# Fitting a minibinder to a charge-rimmed helical surface of a DUF2521 protein

A surface that mixes hydrocarbon with charge poses a double problem: a binder must cover the nonpolar side chains without stranding the ionized groups beside them. The site on this DUF2521 domain-containing protein from Aeribacillus is such a surface, with leucines, isoleucines and a valine set among arginines, lysines and glutamates. All structures and binding outcomes described here were computed, and none was measured.

Target sequence: MNVITDFNERRQEKKLLTERKMLKDLPIRKLKNMIDEWFNPFFQKRFHKTAMEEECVHSAIESFLLGAAYSRFGYYGESMEQANTRCIQEEQELINNLFDNILYLARESNDDFVMESIYLTCQHFIHYWWEEGFLAGKKRYKLKL

Starting binder, 72 residues: MSESEQTVLSLMDEFRDLRDDGDGDSREARRLIARSFLFVSRYADSDDPDFRDLLRELREYAIDFHIELNSN

In the starting model, binder helix 2 lay across target I28, E54, V57, H58 and I61, while helix 3 ran along target L16, E19, R20, L23 and K24. Each new design was made from the best design so far and compared with it. All substitutions are in the binder.

## Helix 3 and the flank of helix 2

The first design, I63L, changed a helix 3 isoleucine that packed against target R20, L23 and K24. Predicted affinity fell sharply. No reliable pose was obtained, so contacts could not explain the loss. Leucine has the same volume but branches farther from the backbone, which suggests that shape mattered here.

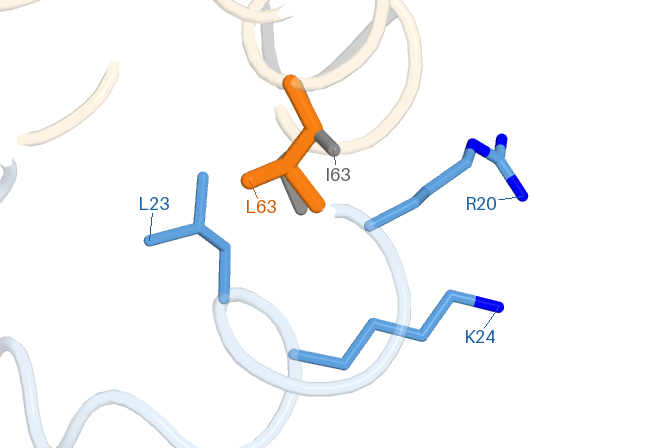
I63L beside target R20, L23 and K24, with the old side chain in gray, the new one in orange and target residues in blue. Dashes in these pictures mark polar contacts in a single prediction; the text goes by what most predictions agree on, which may be fewer bonds.

R31N+E60R replaced a helix 2 arginine that grazed target E54 and a helix 3 glutamate at the fringe of target R20 and K24. The pair was predicted to impair binding severely, and the binder could not be placed with confidence. Arginine at position 60 may have been repelled by its basic neighbors, but neither substitution was tested alone. The starting design remained the best so far.

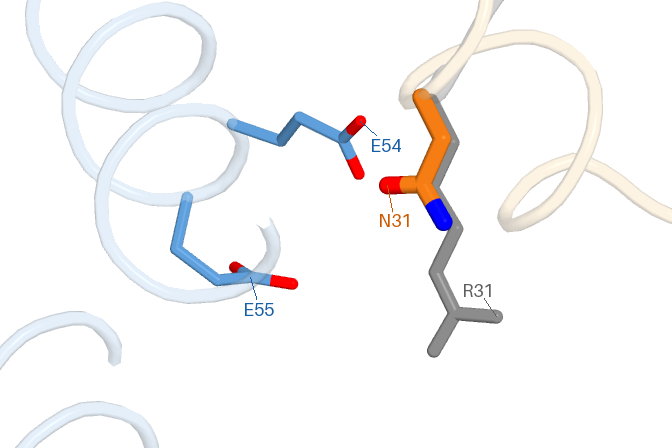
R31N with target E54 and E55.

## Helix 2 and the end of helix 3

S41G removed a helix 2 serine side chain that rested on target I28. It was predicted to improve binding and was carried forward. The glycine only brushed target I28, R29 and K32, and binder R35 and V40 lost some packing. However, binder R30 gained a salt bridge to target E55 and a backbone hydrogen bond to target H58, against which binder I33 now packed. Removing the side chain probably let the helix settle differently.

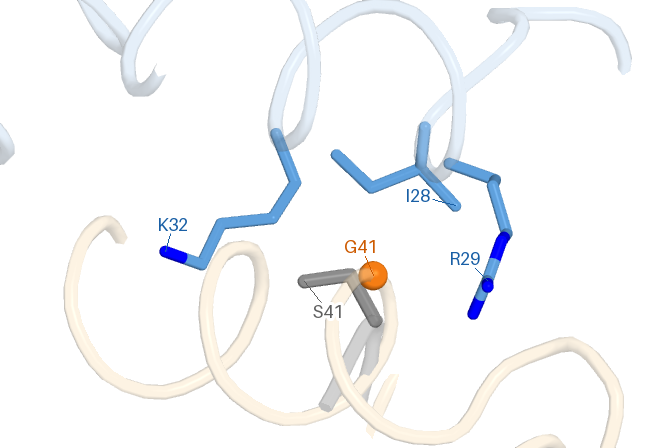
S41G near target I28, R29 and K32.

R35K+N70R altered a helix 2 arginine that now scarcely reached target E54 and a helix 3 asparagine with no lasting target contact. Predicted affinity rose, making this the best design so far. K35 had no steady partner, whereas R70 formed salt bridges with target E19 and E62 and packed on L65, despite the like charge of target K15 nearby. Binder E60 also paired with target K24. Reaching the acidic patch plausibly helped, although the two substitutions were not separated.

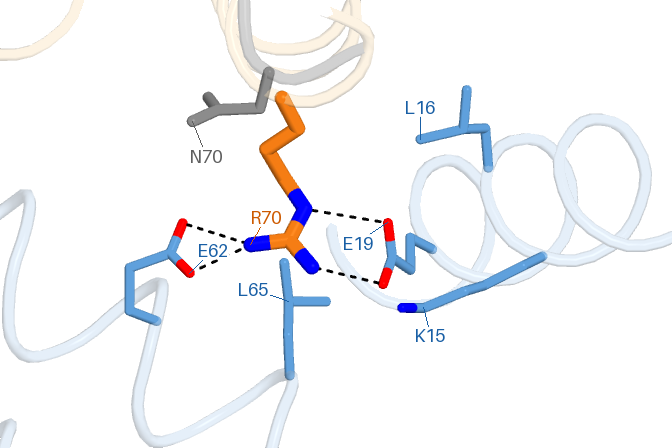
N70R among target K15, L16, E19, E62 and L65.

I33V shortened the helix 2 isoleucine lying against target H58. Predicted affinity was essentially unchanged, and the substitution was not kept. Valine still packed on H58, so the missing carbon seemed dispensable, as did the salt bridge between binder E60 and target K24, which disappeared.

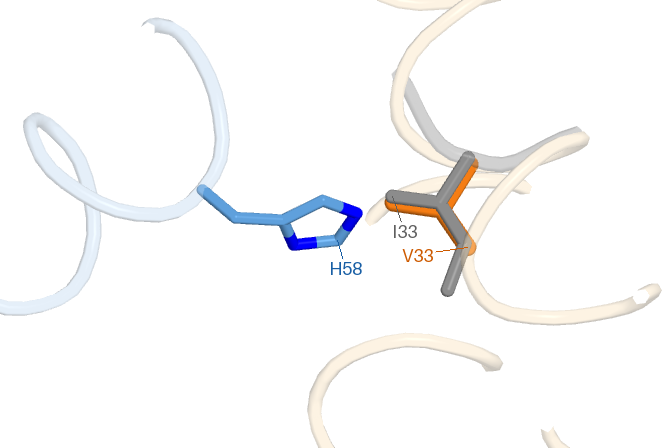
I33V against target H58.

A44D+I67L changed a loop alanine touching target R29 and a helix 3 isoleucine spanning target L16, E19 and R20. The pair was predicted to be harmless, though not helpful, and was set aside. D44 only skimmed target I28 and R29, without forming a salt bridge. L67 exchanged target L16 for L23, and binder R70 added packing on target E62. The contacts appeared to have been redistributed without net gain.

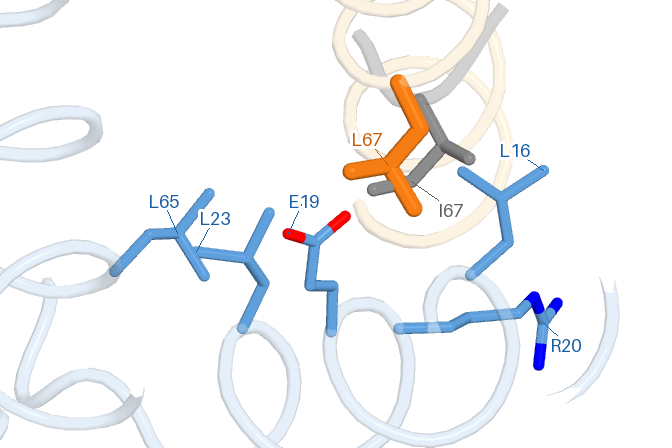
I67L with target L16, E19, R20, L23 and L65.

R31K exchanged one basic residue for another where helix 2 packed on target E54. The predicted effect was negligible, so arginine stayed. Lysine packed on the same glutamate, suggesting that the guanidinium group offered nothing special, while binder I67 picked up target L23.

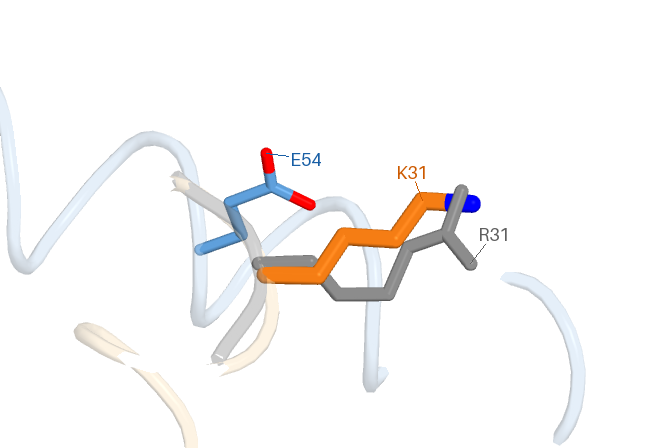
R31K beside target E54.

G41S restored serine where glycine lightly touched target I28, R29 and K32. The reversal was predicted to impair binding, and glycine was retained. Serine packed on I28 and K32, but binder R30 lost its backbone hydrogen bond to target H58, binder I33 left that histidine, and binder E60 parted from target K24. Even a small side chain seemed to gain local contact at the expense of the wider fit.

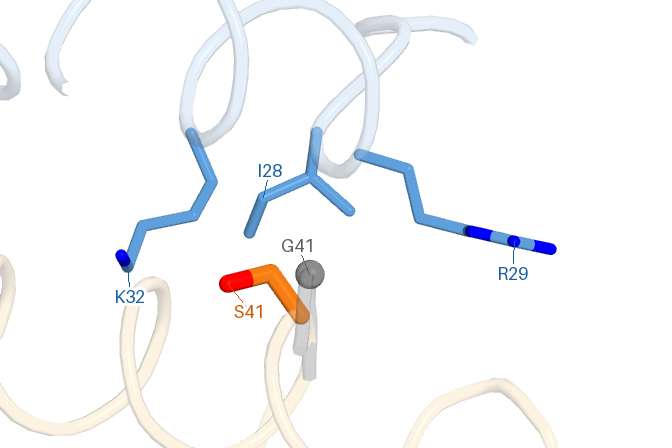
G41S near target I28, R29 and K32.

## The nonpolar center and its neighbors

F37P+D64E replaced the helix 2 phenylalanine covering target I28, V57 and I61 and lengthened the helix 3 aspartate paired with target R20. The predicted effect was strongly negative, and the design was dropped. E64 kept the salt bridge, but P37 reached only I28. Among other changes, binder R59 lost its hydrogen bond to the target K24 backbone and binder I63 left target R20. Proline is the likelier cause, since it removes the aromatic ring and disrupts helical hydrogen bonding, but it was not tested alone.

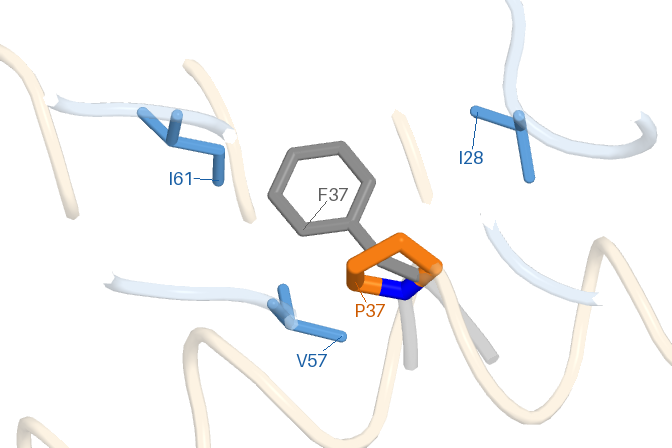
F37P facing target I28, V57 and I61.

I33L placed an isomer at the helix 2 position that packed on target H58. This was predicted to be very harmful and was not adopted. Leucine lost H58 and merely grazed target I61, and binder H66 lost a hydrogen bond to target E62. Because valine had been tolerated, the position may need branching at the β-carbon, which isoleucine and valine share and leucine lacks.

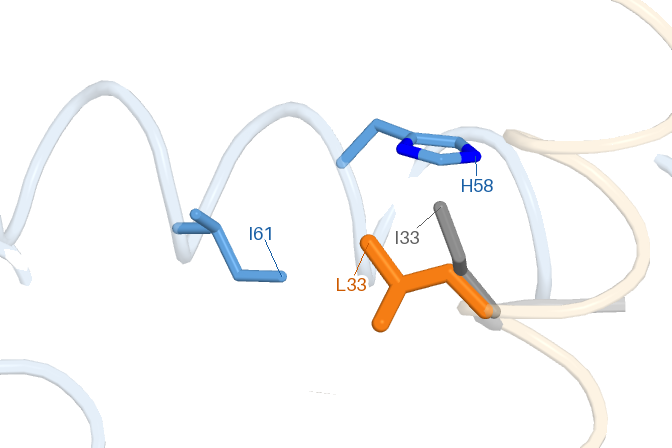
I33L with target H58 and I61.

R59K+E60Q altered adjacent helix 3 residues. R59 hydrogen-bonded to the backbone of target L23, K24 and L26 and packed on I28, while E60 paired with target K24. Predicted affinity was lower, and both original residues were kept. K59 still packed against the target but bonded only to the K24 backbone, Q60 made no salt bridge, and binder I33 slipped off target H58. A guanidinium group can reach several carbonyls more readily than an amine can, which may account for part of the joint loss.

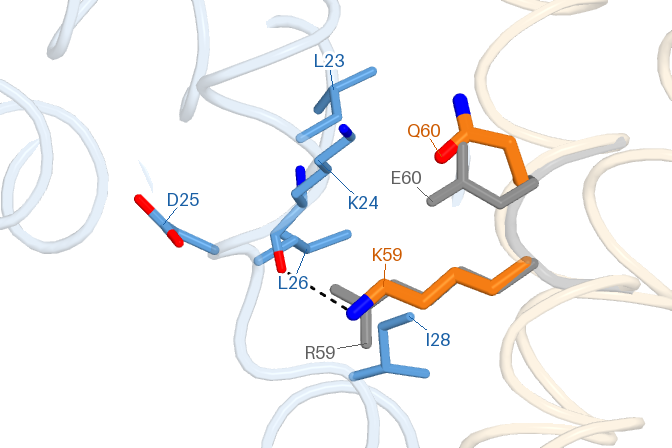
R59K+E60Q beside target L23, K24, D25, L26 and I28.

G41R introduced a long, charged side chain at the helix 2 glycine bordering target I28, R29 and K32. Predicted affinity fell steeply, no credible pose emerged, and the design was discarded. Crowding would be consistent with the serine result, and repulsion from R29 and K32 may have added to it.

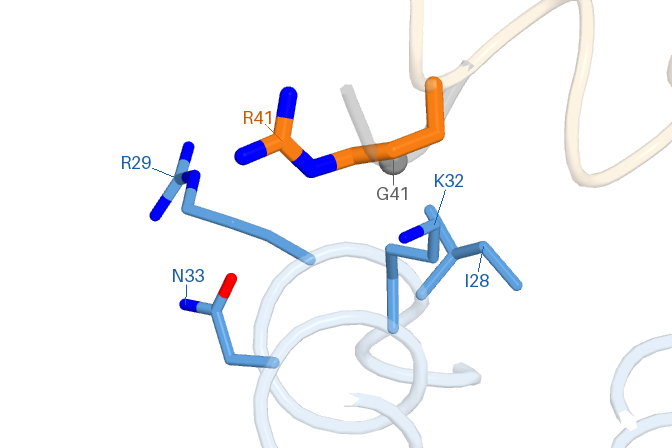
G41R with target I28, R29, K32 and N33.

V40I+H66L changed a helix 2 valine that hardly reached target I28 and a helix 3 histidine that packed on target I61 and hydrogen-bonded to E62. The predicted effect was positive, and this became the best design so far. I40 packed on I28, while L66 gave up the hydrogen bond and lay against both target L23 and I61. Binder R59 added packing on target K24, and binder I67 on target L23, although binder E60 lost its salt bridge to K24. Fuller coverage of the nonpolar patch probably explained the gain, which could not be assigned to either substitution alone.

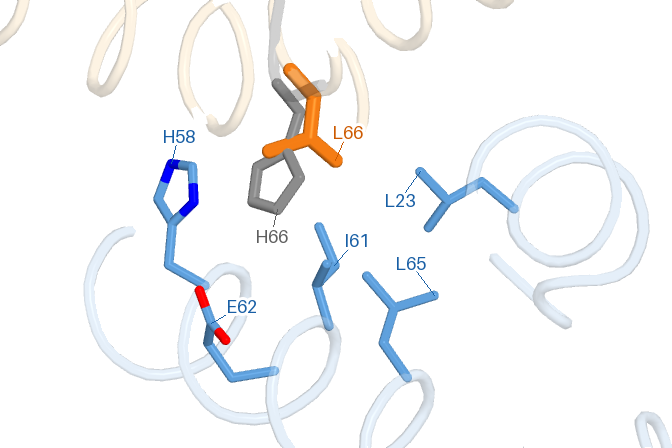
H66L among target L23, H58, I61, E62 and L65.

F37D+I63V put an acid in place of the phenylalanine on target I28, V57 and I61 and trimmed the isoleucine on target R20, L23 and K24. The pair was predicted to impair binding greatly and was rejected. The binder shifted, neither new residue held a stable contact, and binder R59 lost its hydrogen bonds to the backbone of target K24 and L26. Burying a carboxylate against hydrocarbon is costly, but the smaller valine may also have contributed.

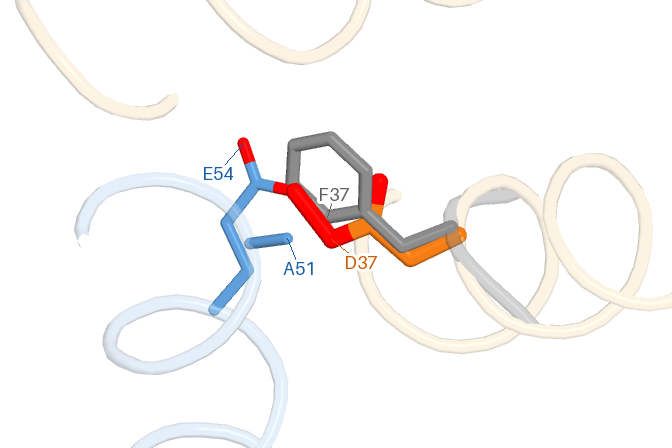
F37D near target A51 and E54, with the old binder laid onto the new pose.

## The polar rim

R31S shortened the helix 2 arginine packed against target E54. Predicted affinity held level, and the substitution was not carried forward. Serine hydrogen-bonded to E54 instead, so neither length nor positive charge seemed necessary here.

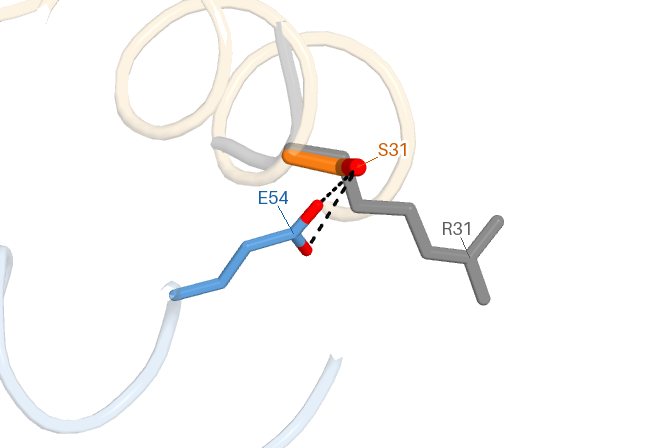
R31S beside target E54.

D45L replaced a loop aspartate that both packed on target R29 and formed a salt bridge with it. The change was predicted to be harmless, but offered no reason to replace aspartate. Leucine kept the packing without the ion pair, which may have been worth little because water competes for exposed charges.

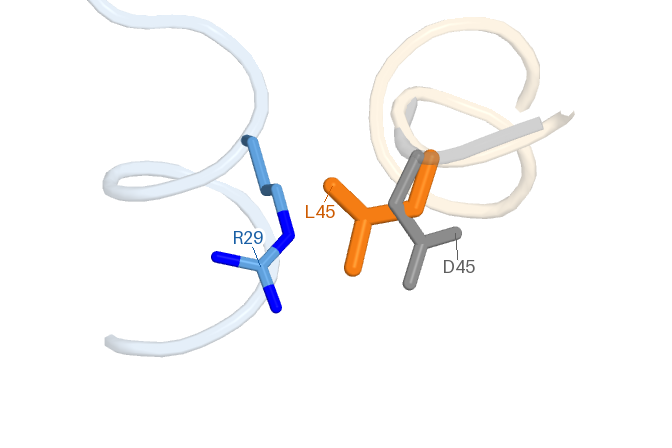
D45L against target R29.

R42K+D45L combined that replacement of the partner of target R29 with a change to a helix 2 arginine that grazed target K32. Predicted affinity neither rose nor fell appreciably, and the best design so far stood. K42 remained marginal, L45 packed on R29, and binder E60 lost a salt bridge it had formed with target R20. These ion pairs again appeared expendable.

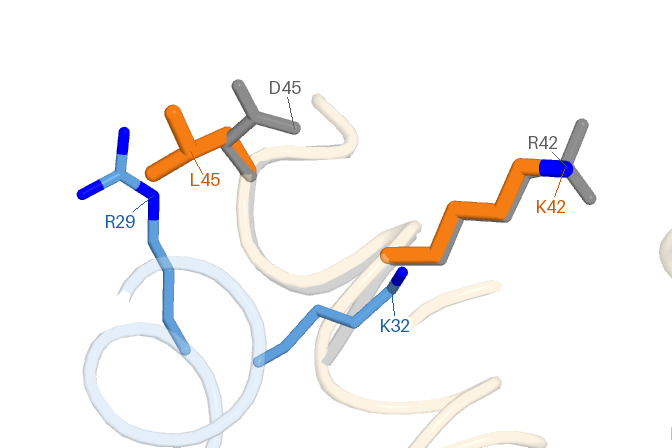
R42K+D45L with target R29 and K32.

R31S+S71A changed the arginine on target E54 together with a helix 3 serine lying loosely by target Q12 and L16. The predicted effect was neutral, and neither was kept. S31 again hydrogen-bonded to E54, and A71 was as peripheral as serine, suggesting that the lost hydroxyl had contributed little.

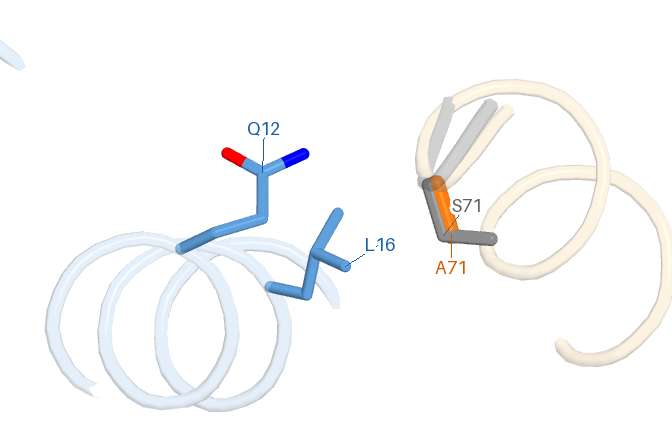
S71A near target Q12 and L16.

R31S+I33V shortened the helix 2 residues resting on target E54 and H58, respectively. Predicted affinity stayed about the same, so the pair was not adopted. S31 hydrogen-bonded to E54, V33 packed on H58, and binder K35 gained packing on E54. Each substitution had been tolerated alone, and together they apparently preserved the same fit.

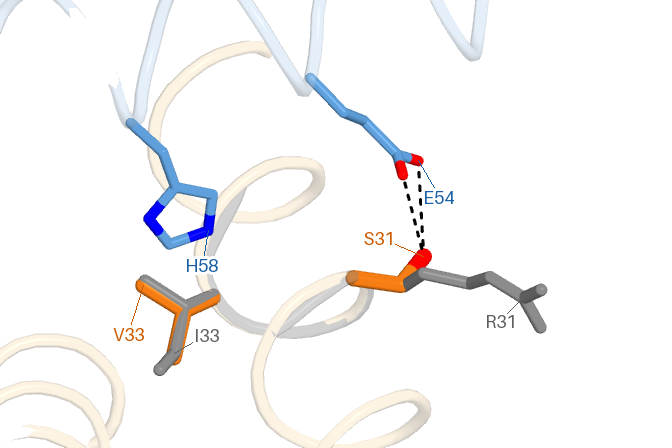
R31S+I33V with target E54 and H58.

## The assembled interface

The best design overall carried R35K+V40I+S41G+H66L+N70R. Its predicted affinity was far higher than that of the starting binder, and its interface was modelled with confidence.

Final sequence: MSESEQTVLSLMDEFRDLRDDGDGDSREARRLIAKSFLFIGRYADSDDPDFRDLLRELREYAIDFLIELRSN

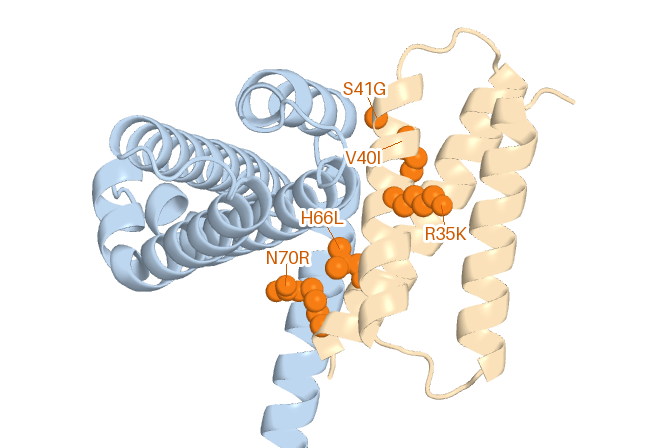
The whole final complex, with the target in pale blue, the binder in pale orange and side chains that differ from the start as orange spheres.

The predictions favored close nonpolar coverage of target L23, I28, V57 and I61, supplied by binder F37, I40, I63 and L66, with A34, L38 and I67 alongside. Shape appeared as important as hydrophobicity: position 63 preferred isoleucine to leucine, and position 33 accepted either isoleucine or valine against target H58. Position 41 did best with no side chain.

Among polar groups, the favored design used binder R59 to reach the target backbone at L23, K24 and L26, R70 to bridge target E19 and E62, R30 to engage target E55 and H58, and D64 to pair with target R20. Their individual contributions were not isolated. Rim positions 31, 42, 45 and 71 tolerated the conservative or compensating changes described above without predicted gain.

The predictions argued against leucine at binder positions 33 and 63 and against serine or arginine at 41. On the weaker evidence of paired substitutions, they also disfavored proline or aspartate at 37, lysine at 59, and a positive charge at 60 facing target R20 and K24.